# Shaping a minibinder for an AphA-like regulator

Our target was a putative AphA-like transcriptional regulator from Insolitispirillum peregrinum.

Target sequence: MTLHTAPSPSTPCRLGERIQDVLWLMTLGAAWRGLESGEPITGSQILQAARVPSLSCSPCPDVIVACLEEMLRCDCLIGDPCQGLTITGQGKEVFARLMGEPAASLRIGAGRLAVRVRLAFLDLLDGEARCAALDALIAAAEDDLALLSTGLNESAWSGPFGGSWAVRDMASASQDLRTLGSLRSLLATAAA

The starting 64-residue minibinder: MSDVIDRIFRILYRLRRRFRRRPPSRDEARAIVASFRREAGPELSPDDARWFYYSFRRIIRRFL

Here is the predicted structure of the unmutated complex.
């Protein structure tokens, strides 16, 4: 079954990651981990997990509840958000599909949360899917860096002080890529 | 643990189901504000209160 809230894999988007997709990944990943540990998750635990003060991009609680309601309606979750939620086989399939889709920018809007969520649950995927999901993040980081490099060369309004922040942005994007690359190398080493 | 967050979640979840198709009346809105203040007001940091405020405001249209 194809869910209407899931993004189309054939439509690349530079507007940044959609918060709904990140919430689906976070919720389904947490429910999956809870199922394996015998500890069903609650809606309040999802709210707490989505509160990331260092990112200053915390989803609105109303949006989180709406996503939970939709996941229940689509049979990706079963149970009660107040008592405990369990992922279904359908939920696992949707999770794996979303993890394997191309990532949008890791630096715009919900993308800062998205990289955390995808990495936090990467281990739930099997080896081939795990590597493919990480490669999708690496590709997005490469695109981010390339876009920043182009913008740095073409900025007409940065002024004498703006360049310092542009250099900082470039350094930050480079570190993102370096970190993801190191993780990819670790996966290759473990497979050997 | 995060008892206050759990209580607020339960209130928010119940309110979304109850008012999915119609807005609350004036009396219902006052009850919603009273519930939020009773359960959360003294225990939340200003940032957490603001975080929940916009969700409740969307339902009740003016409070926190």
């Amino acid at each position: 079954m194809t869910l209407h809230t899931a993004p189309s894999p054939s439509t690349p988007c530079r507007l940044g990651e959609r918060i709904q997709d990140v919430l689906w990944l976070m919720t389904l990943g947490a429910a999956w981990r809870g199922l394996e540990s015998g500890e069903p998750i609650t809606g309040s635990q999802i709210l707490q997990a989505a509160r990331v003060p260092s990112l200053s991009c915390s989803p609105c609680p109303d949006v989180i509840v709406a996503c939970l309601e939709e996941m229940l309606r689509c049979d990706c979750l079963i149970g009660d958000p107040c008592q405990g939620l369990t992922i279904t086989g359908q939920g696992k399939e949707v999770f794996a599909r979303l993890m394997g889709e191309p990532a949008a920018s890791l630096r715009i809007g919900a993308g800062r949360l998205a990289v955390r969520v995808r990495l936090a649950f990467l281990d739930l995927l099997d080896g081939e899917a795990r590597c493919a999901a990480l490669d999708a993040l690496i590709a997005a980081a490469e695109d981010d860096l390339a876009l920043l490099s182009t913008g740095l060369n073409e900025s007409a309004w940065s002024g004498p002080f703006g360049g310092s922040w542009a250099v900082r942005d470039m350094a930050s994007a480079s570190q993102d890529l370096r970190t993801l690359g190191s993780l990819r190398s670790l996966l290759a080493t473990a497979a050997a | 643990m995060s008892d206050v967050i759990d209580r607020i979640f339960r209130i928010l979840y119940r309110l979304r189901r109850r008012f999915r198709r119609r807005p609350p009346s004036r009396d219902e809105a006052r009850a919603i504000v009273a519930s939020f203040r009773r359960e959360a007001g003294p225990e939340l940091s200003p940032d957490d209160a603001r975080w929940f405020y916009y969700s409740f405001r969307r339902i009740i249209r003016r409070f926190l």

The site spanned helices and neighbouring loops. Target residues L47, P61, V65, L68, L72 and P81 offered a hydrophobic surface, accompanied by polar S44 and Q48, basic R51, and acidic D62 and E69. The binder met them with its first and third helices.

All structures and binding effects here were model predictions, and experiments might show something different. We compare each variant with the parent sequence, meaning the best design up to that point.

## 1. Y13->W/R16->Y

These two helix 1 swaps brought a predicted gain. Binder Y13 had rested against target P81 alone, whereas the larger tryptophan also reached target V65, L68, E69 and L72. Binder Y16 gave up arginine's salt bridges to target D62 and E69, and lay against V65, A66 and E69. Broader hydrophobic coverage plausibly outweighed the lost charge pairs, though neither swap was tested alone. Both were carried forward.

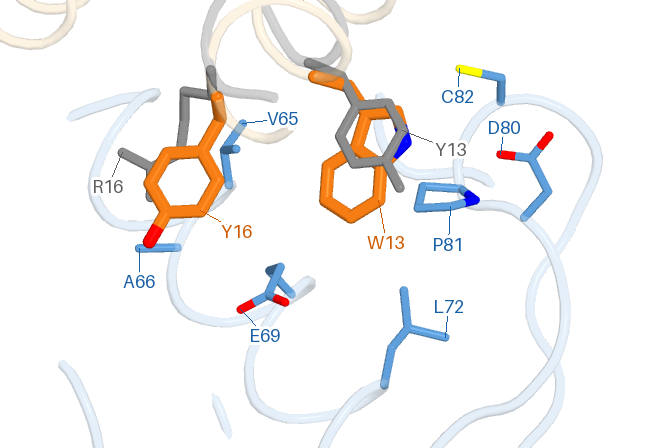
Y13->W/R16->Y, with old side chains in gray, new ones in orange, and target residues including V65, E69, L72 and P81 in blue. The close-ups each come from a single predicted structure, whose polar contacts are dashed; the text follows the consensus of the predictions, so the two can differ.

## 2. S55->G

Predicted binding was improved by this single swap in helix 3. The serine had touched target P61 and D62 and hydrogen-bonded to D62, while glycine only grazed them. Losing contacts did not explain the gain, but perhaps removing the side chain eased a tight fit. Glycine joined the parent sequence.

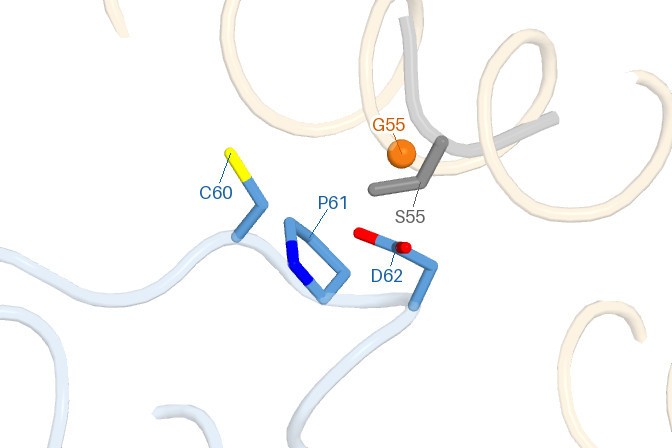
S55->G beside target C60, P61 and D62.

## 3. S2->Q/R10->E/R30->I

This combination was expected to reduce affinity and was dropped. In helix 1, binder E10 still touched target C82 but lacked arginine's hydrogen bond to its backbone. Binder Q2 only brushed target S44 and Q48, and position 30, in helix 2, stayed off the interface. The missing bond or the removal of two positive charges might have mattered.

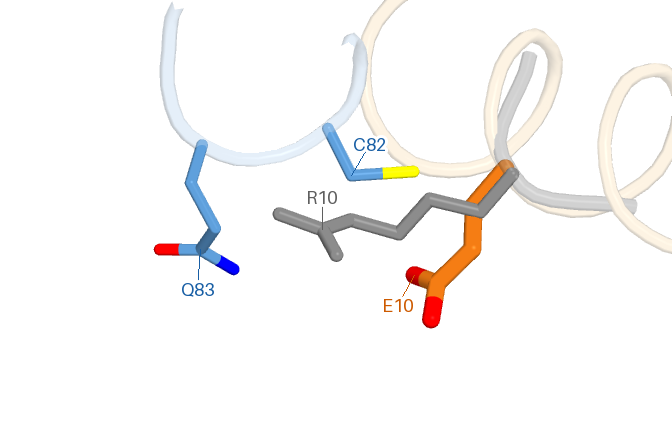
R10->E near target C82 and Q83.

## 4. Y16->V/W51->K/I59->R

Here the result was a predicted loss, so the parent sequence stood. Binder W51, in helix 3, had covered target L47, R51, P59 and P61 and hydrogen-bonded to the P59 backbone. Lysine held none of these contacts. Binder V16 kept the tyrosine's partners, and R59 added a salt bridge to target D62, making the missing tryptophan the likeliest cause.

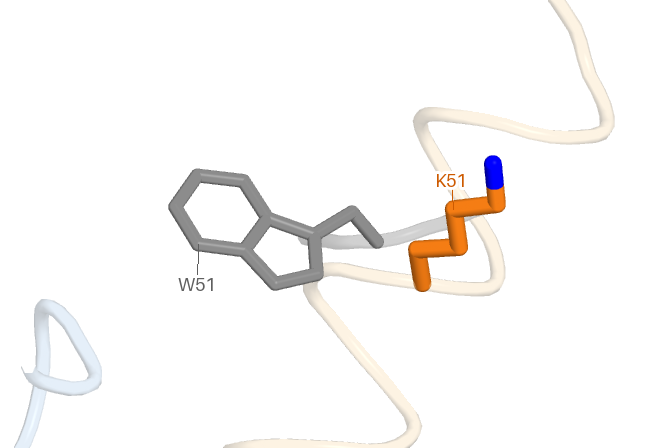
W51->K, with the old binder superimposed on the new pose.

## 5. F9->L/L12->F

Exchanging these helix 1 residues was predicted to destabilize the complex greatly, and neither swap was kept. Binder F9 had nestled among target G43, S44, L47, L68, P81 and C82, while binder L12 made only glancing contact. The variant could not be placed reliably. Perhaps leucine underfilled the pocket, or the new ring crowded position 12.

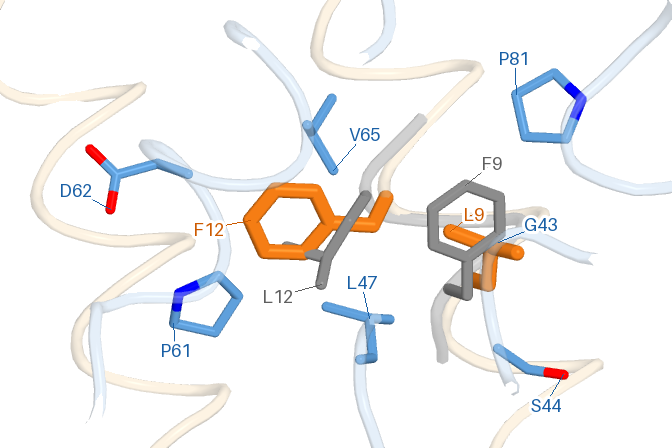
F9->L/L12->F among target residues including S44, L47, P61, V65 and P81.

## 6. S2->Q/I8->S/F19->A/P23->R

Together, these swaps were expected to enhance affinity, and all four were retained. Near the start of helix 1, S2 had scarcely reached target Q48; the longer glutamine now hydrogen-bonded to target S44 and Q48. The other three positions made no lasting target contact. Glutamine had not formed those bonds in variant 3, so its contribution probably depended on the surrounding sequence.

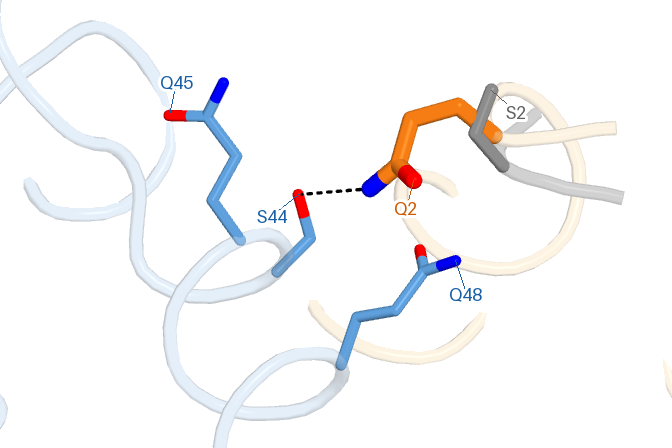
S2->Q beside target S44, Q45 and Q48.

## 7. I5->A/F9->L/Y16->A/R20->P

A large predicted loss followed, and the variant was discarded. In the parent sequence, I5 had touched target S44, F9 and Y16 had supplied aromatic packing, and R20 had paired with target E69. No dependable binding arrangement emerged afterwards. Three smaller side chains and a helix-disrupting proline could all have undermined helix 1.

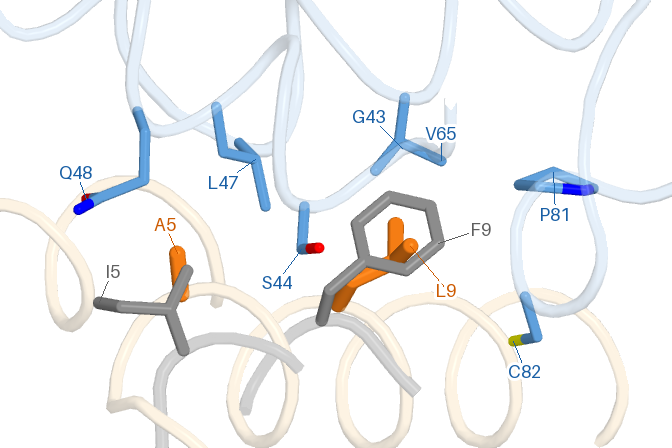
F9->L and I5->A near target residues including S44, L47, Q48 and P81.

## 8. L12->M/Y16->V/R20->H/G55->Y

Predicted binding was sharply reduced, leaving the parent sequence in place. The swaps altered binder L12, which had contacted target P61 and V65, along with binder Y16 and R20, both partners of target E69. The new complex was too uncertain to interpret. One suspect was the bulky tyrosine at binder position 55, facing target P61 and D62, where glycine had outperformed even serine.

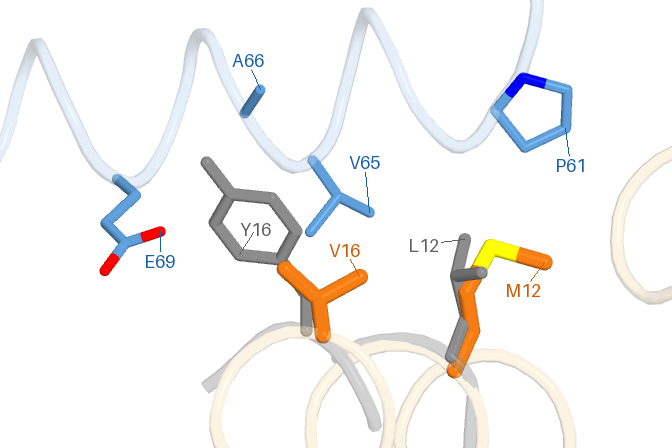
Y16->V and L12->M with target P61, V65, A66 and E69.

## 9. R20->K

This swap left predicted binding unchanged and was not adopted. From helix 1, both arginine and lysine formed a salt bridge with target E69, suggesting that either flexible, positive side chain served.

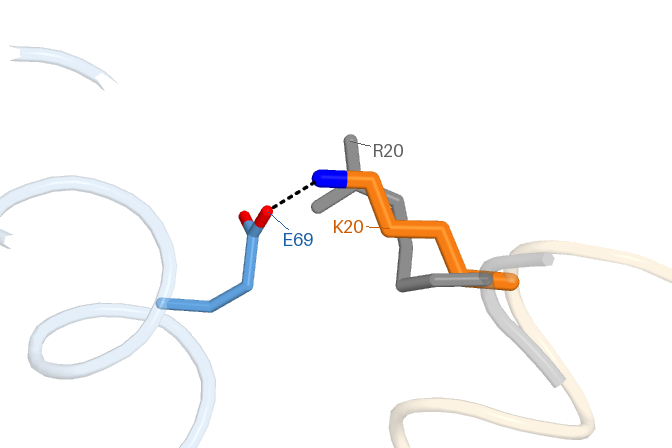
R20->K beside target E69.

## 10. I5->M/R20->K/Y54->E

This set was predicted to stabilize the complex and became the parent sequence. Binder I5 had touched target S44, whereas methionine lay against target Q48. In helix 3, E54 just reached target C60, where tyrosine had made no steady contact. Binder K20 preserved the salt bridge to target E69. Since lysine alone had been neutral, the gain probably came from position 5, position 54 or both.

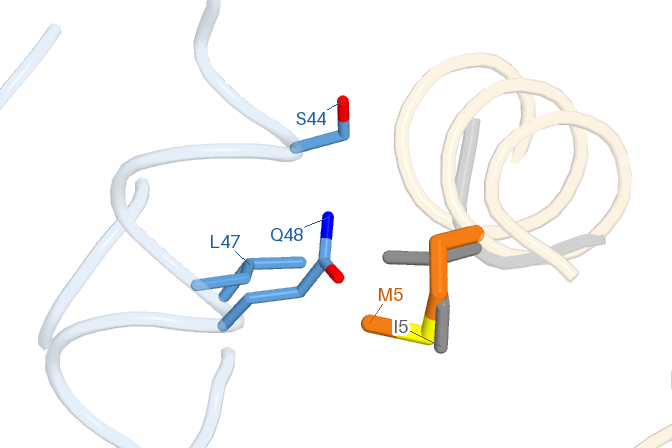
I5->M near target S44, L47 and Q48.

## 11. D6->Y/Y16->F/R58->H

Affinity was expected to fall steeply, and these swaps were rejected. Binder D6 had hydrogen-bonded to target S44, and binder R58, in helix 3, had leaned on target C60 while pairing with D62. The variant's placement was unreliable. Histidine, shorter and mostly uncharged, would poorly replace that salt bridge, but added bulk at position 6 or the missing hydroxyl at 16 could also have contributed.

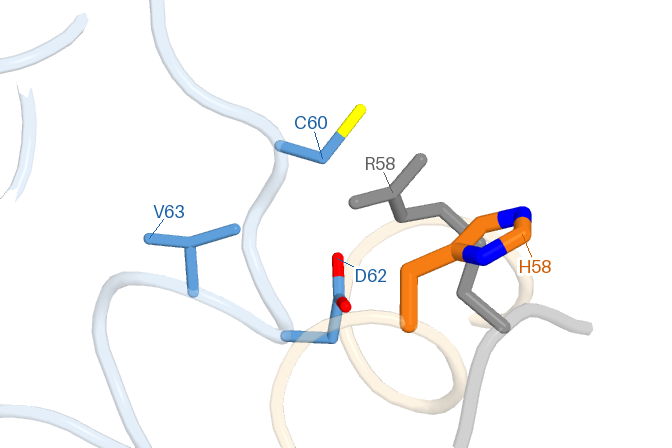
R58->H, with the variant overlaid on the earlier design's pose, beside target C60, D62 and V63.

## 12. F9->M/D48->P/E54->H

These swaps produced a predicted loss and went no further. Binder M9 kept much of phenylalanine's packing but missed target L68 and C82. In helix 3, P48 touched target R51 without aspartate's salt bridge, and H54 lost the faint contact with target C60. A less completely filled pocket and a missing charge pair were both plausible costs.

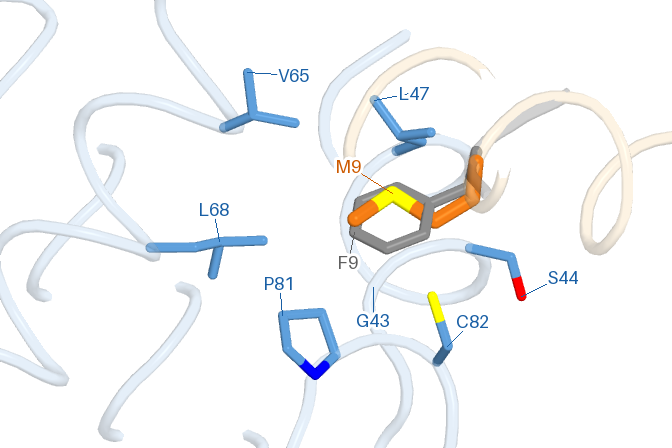
F9->M among target residues including L47, V65, L68, P81 and C82.

## 13. R10->E/S35->R

Predicted binding stayed about level, so the parent sequence remained. Binder E10 touched target C82 just as arginine had, and position 35, in helix 2, made no steady target contact. Unlike in variant 3, there was no hydrogen bond to the target C82 backbone to lose, since it had disappeared in variant 6. That difference, or the accompanying swaps, might explain the contrast.

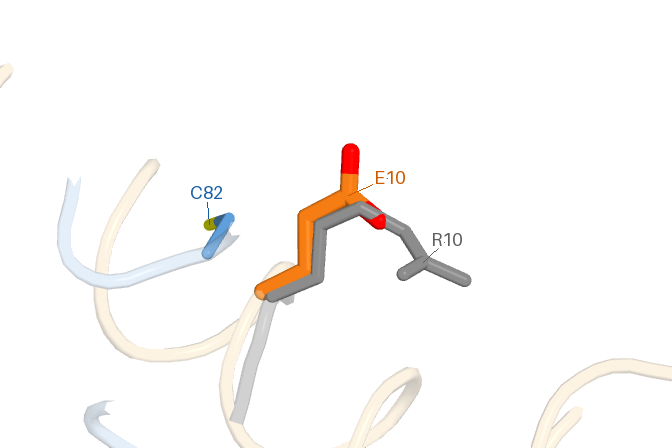
R10->E beside target C82.

## 14. F9->Y/R17->A/R58->A

The complex was predicted to be strongly destabilized, and nothing was kept. Binder Y9 lost phenylalanine's contacts with target L47, V65 and C82, perhaps because its hydroxyl suited the nonpolar pocket poorly. Binder A58 still touched target D62 but could not form a salt bridge, and A17 lost a marginal contact with target E69. Binder Q2 also lost its hydrogen bond to target S44, so several causes were possible.

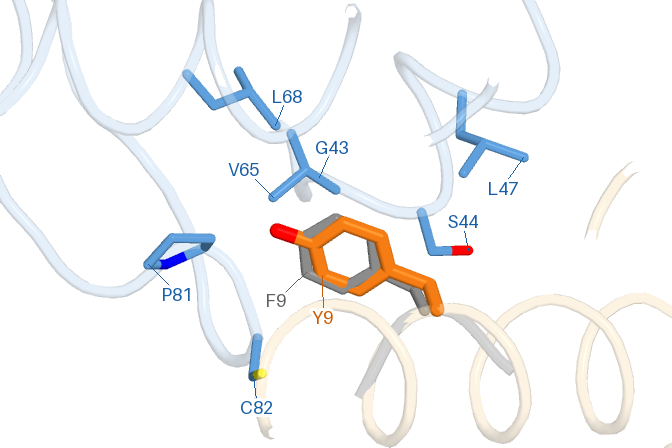
F9->Y among target residues including S44, L47, V65, L68 and C82.

## 15. M1->S/F36->W/R50->A

A predicted gain accompanied these swaps, and all were carried forward. They lay at the binder's amino terminus, in helix 2 and in helix 3, respectively. None made steady target contact before or after, so the contacts offered no explanation. An effect on the binder's own fold was one possibility.

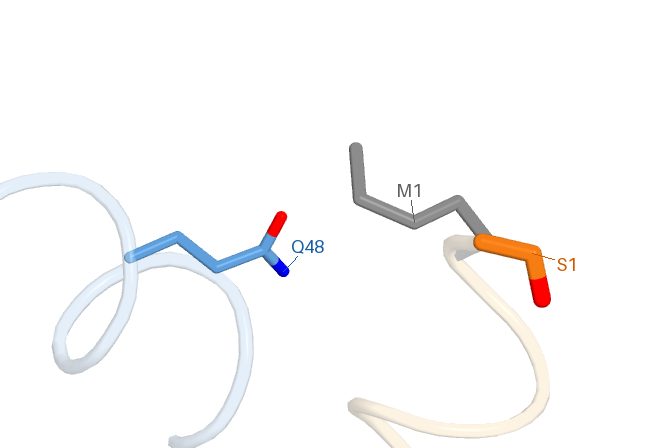
M1->S shown with target Q48.

## 16. R10->K/E54->Y

Predicted binding was essentially unchanged, and the pair was not adopted. Binder position 10 still touched target C82, and position 54 still touched target C60. Neither contact seemed to demand one particular side chain.

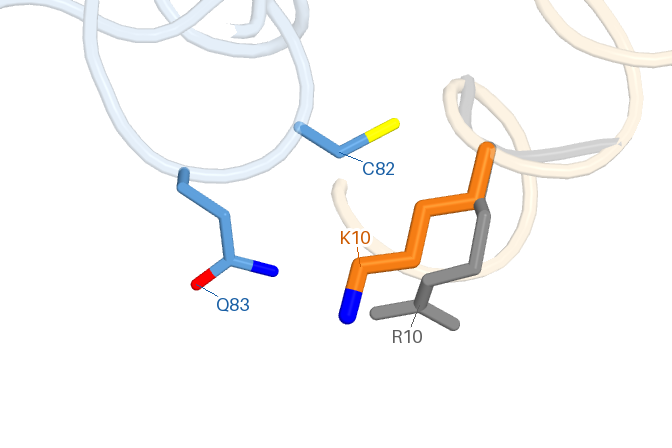
R10->K near target C82 and Q83.

## The final design and what the target wanted

Variant 15 was the best overall, with predicted binding far better than that of the starting design.

Final sequence: SQDVMDRSFRILWRLYRRAKRRRPSRDEARAIVASWRREAGPELSPDDAAWFYEGFRRIIRRFL

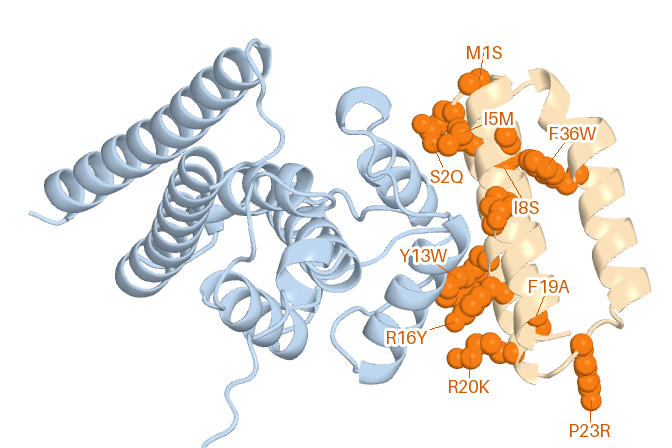
The final complex, with the target in pale blue, the binder in pale orange, and side chains that differ from the start as orange spheres.

The predictions favored an aromatic centre on the binder: F9 among target L47, V65, L68 and P81, W13 reaching target L72, Y16 over target V65 and A66, and W51 against target L47 and P61. Binder L12 and M5 added packing, while glycine was preferred at position 55, opposite target P61 and D62.

Around that centre, the favored design offered complementary polar groups. Binder Q2 and D6 hydrogen-bonded to target S44, acidic D48 paired with target R51, basic R58 paired with target D62, and either lysine or arginine at position 20 met target E69. Binder positions 10 and 54 appeared more tolerant.

The predictions disfavored variants that replaced binder F9, Y16 or W51, removed the charge at 48 or 58, or put a large ring at 55. Those swaps always came with others, so their individual costs remained uncertain, but the pattern favored keeping the aromatic packing and its surrounding salt bridges together.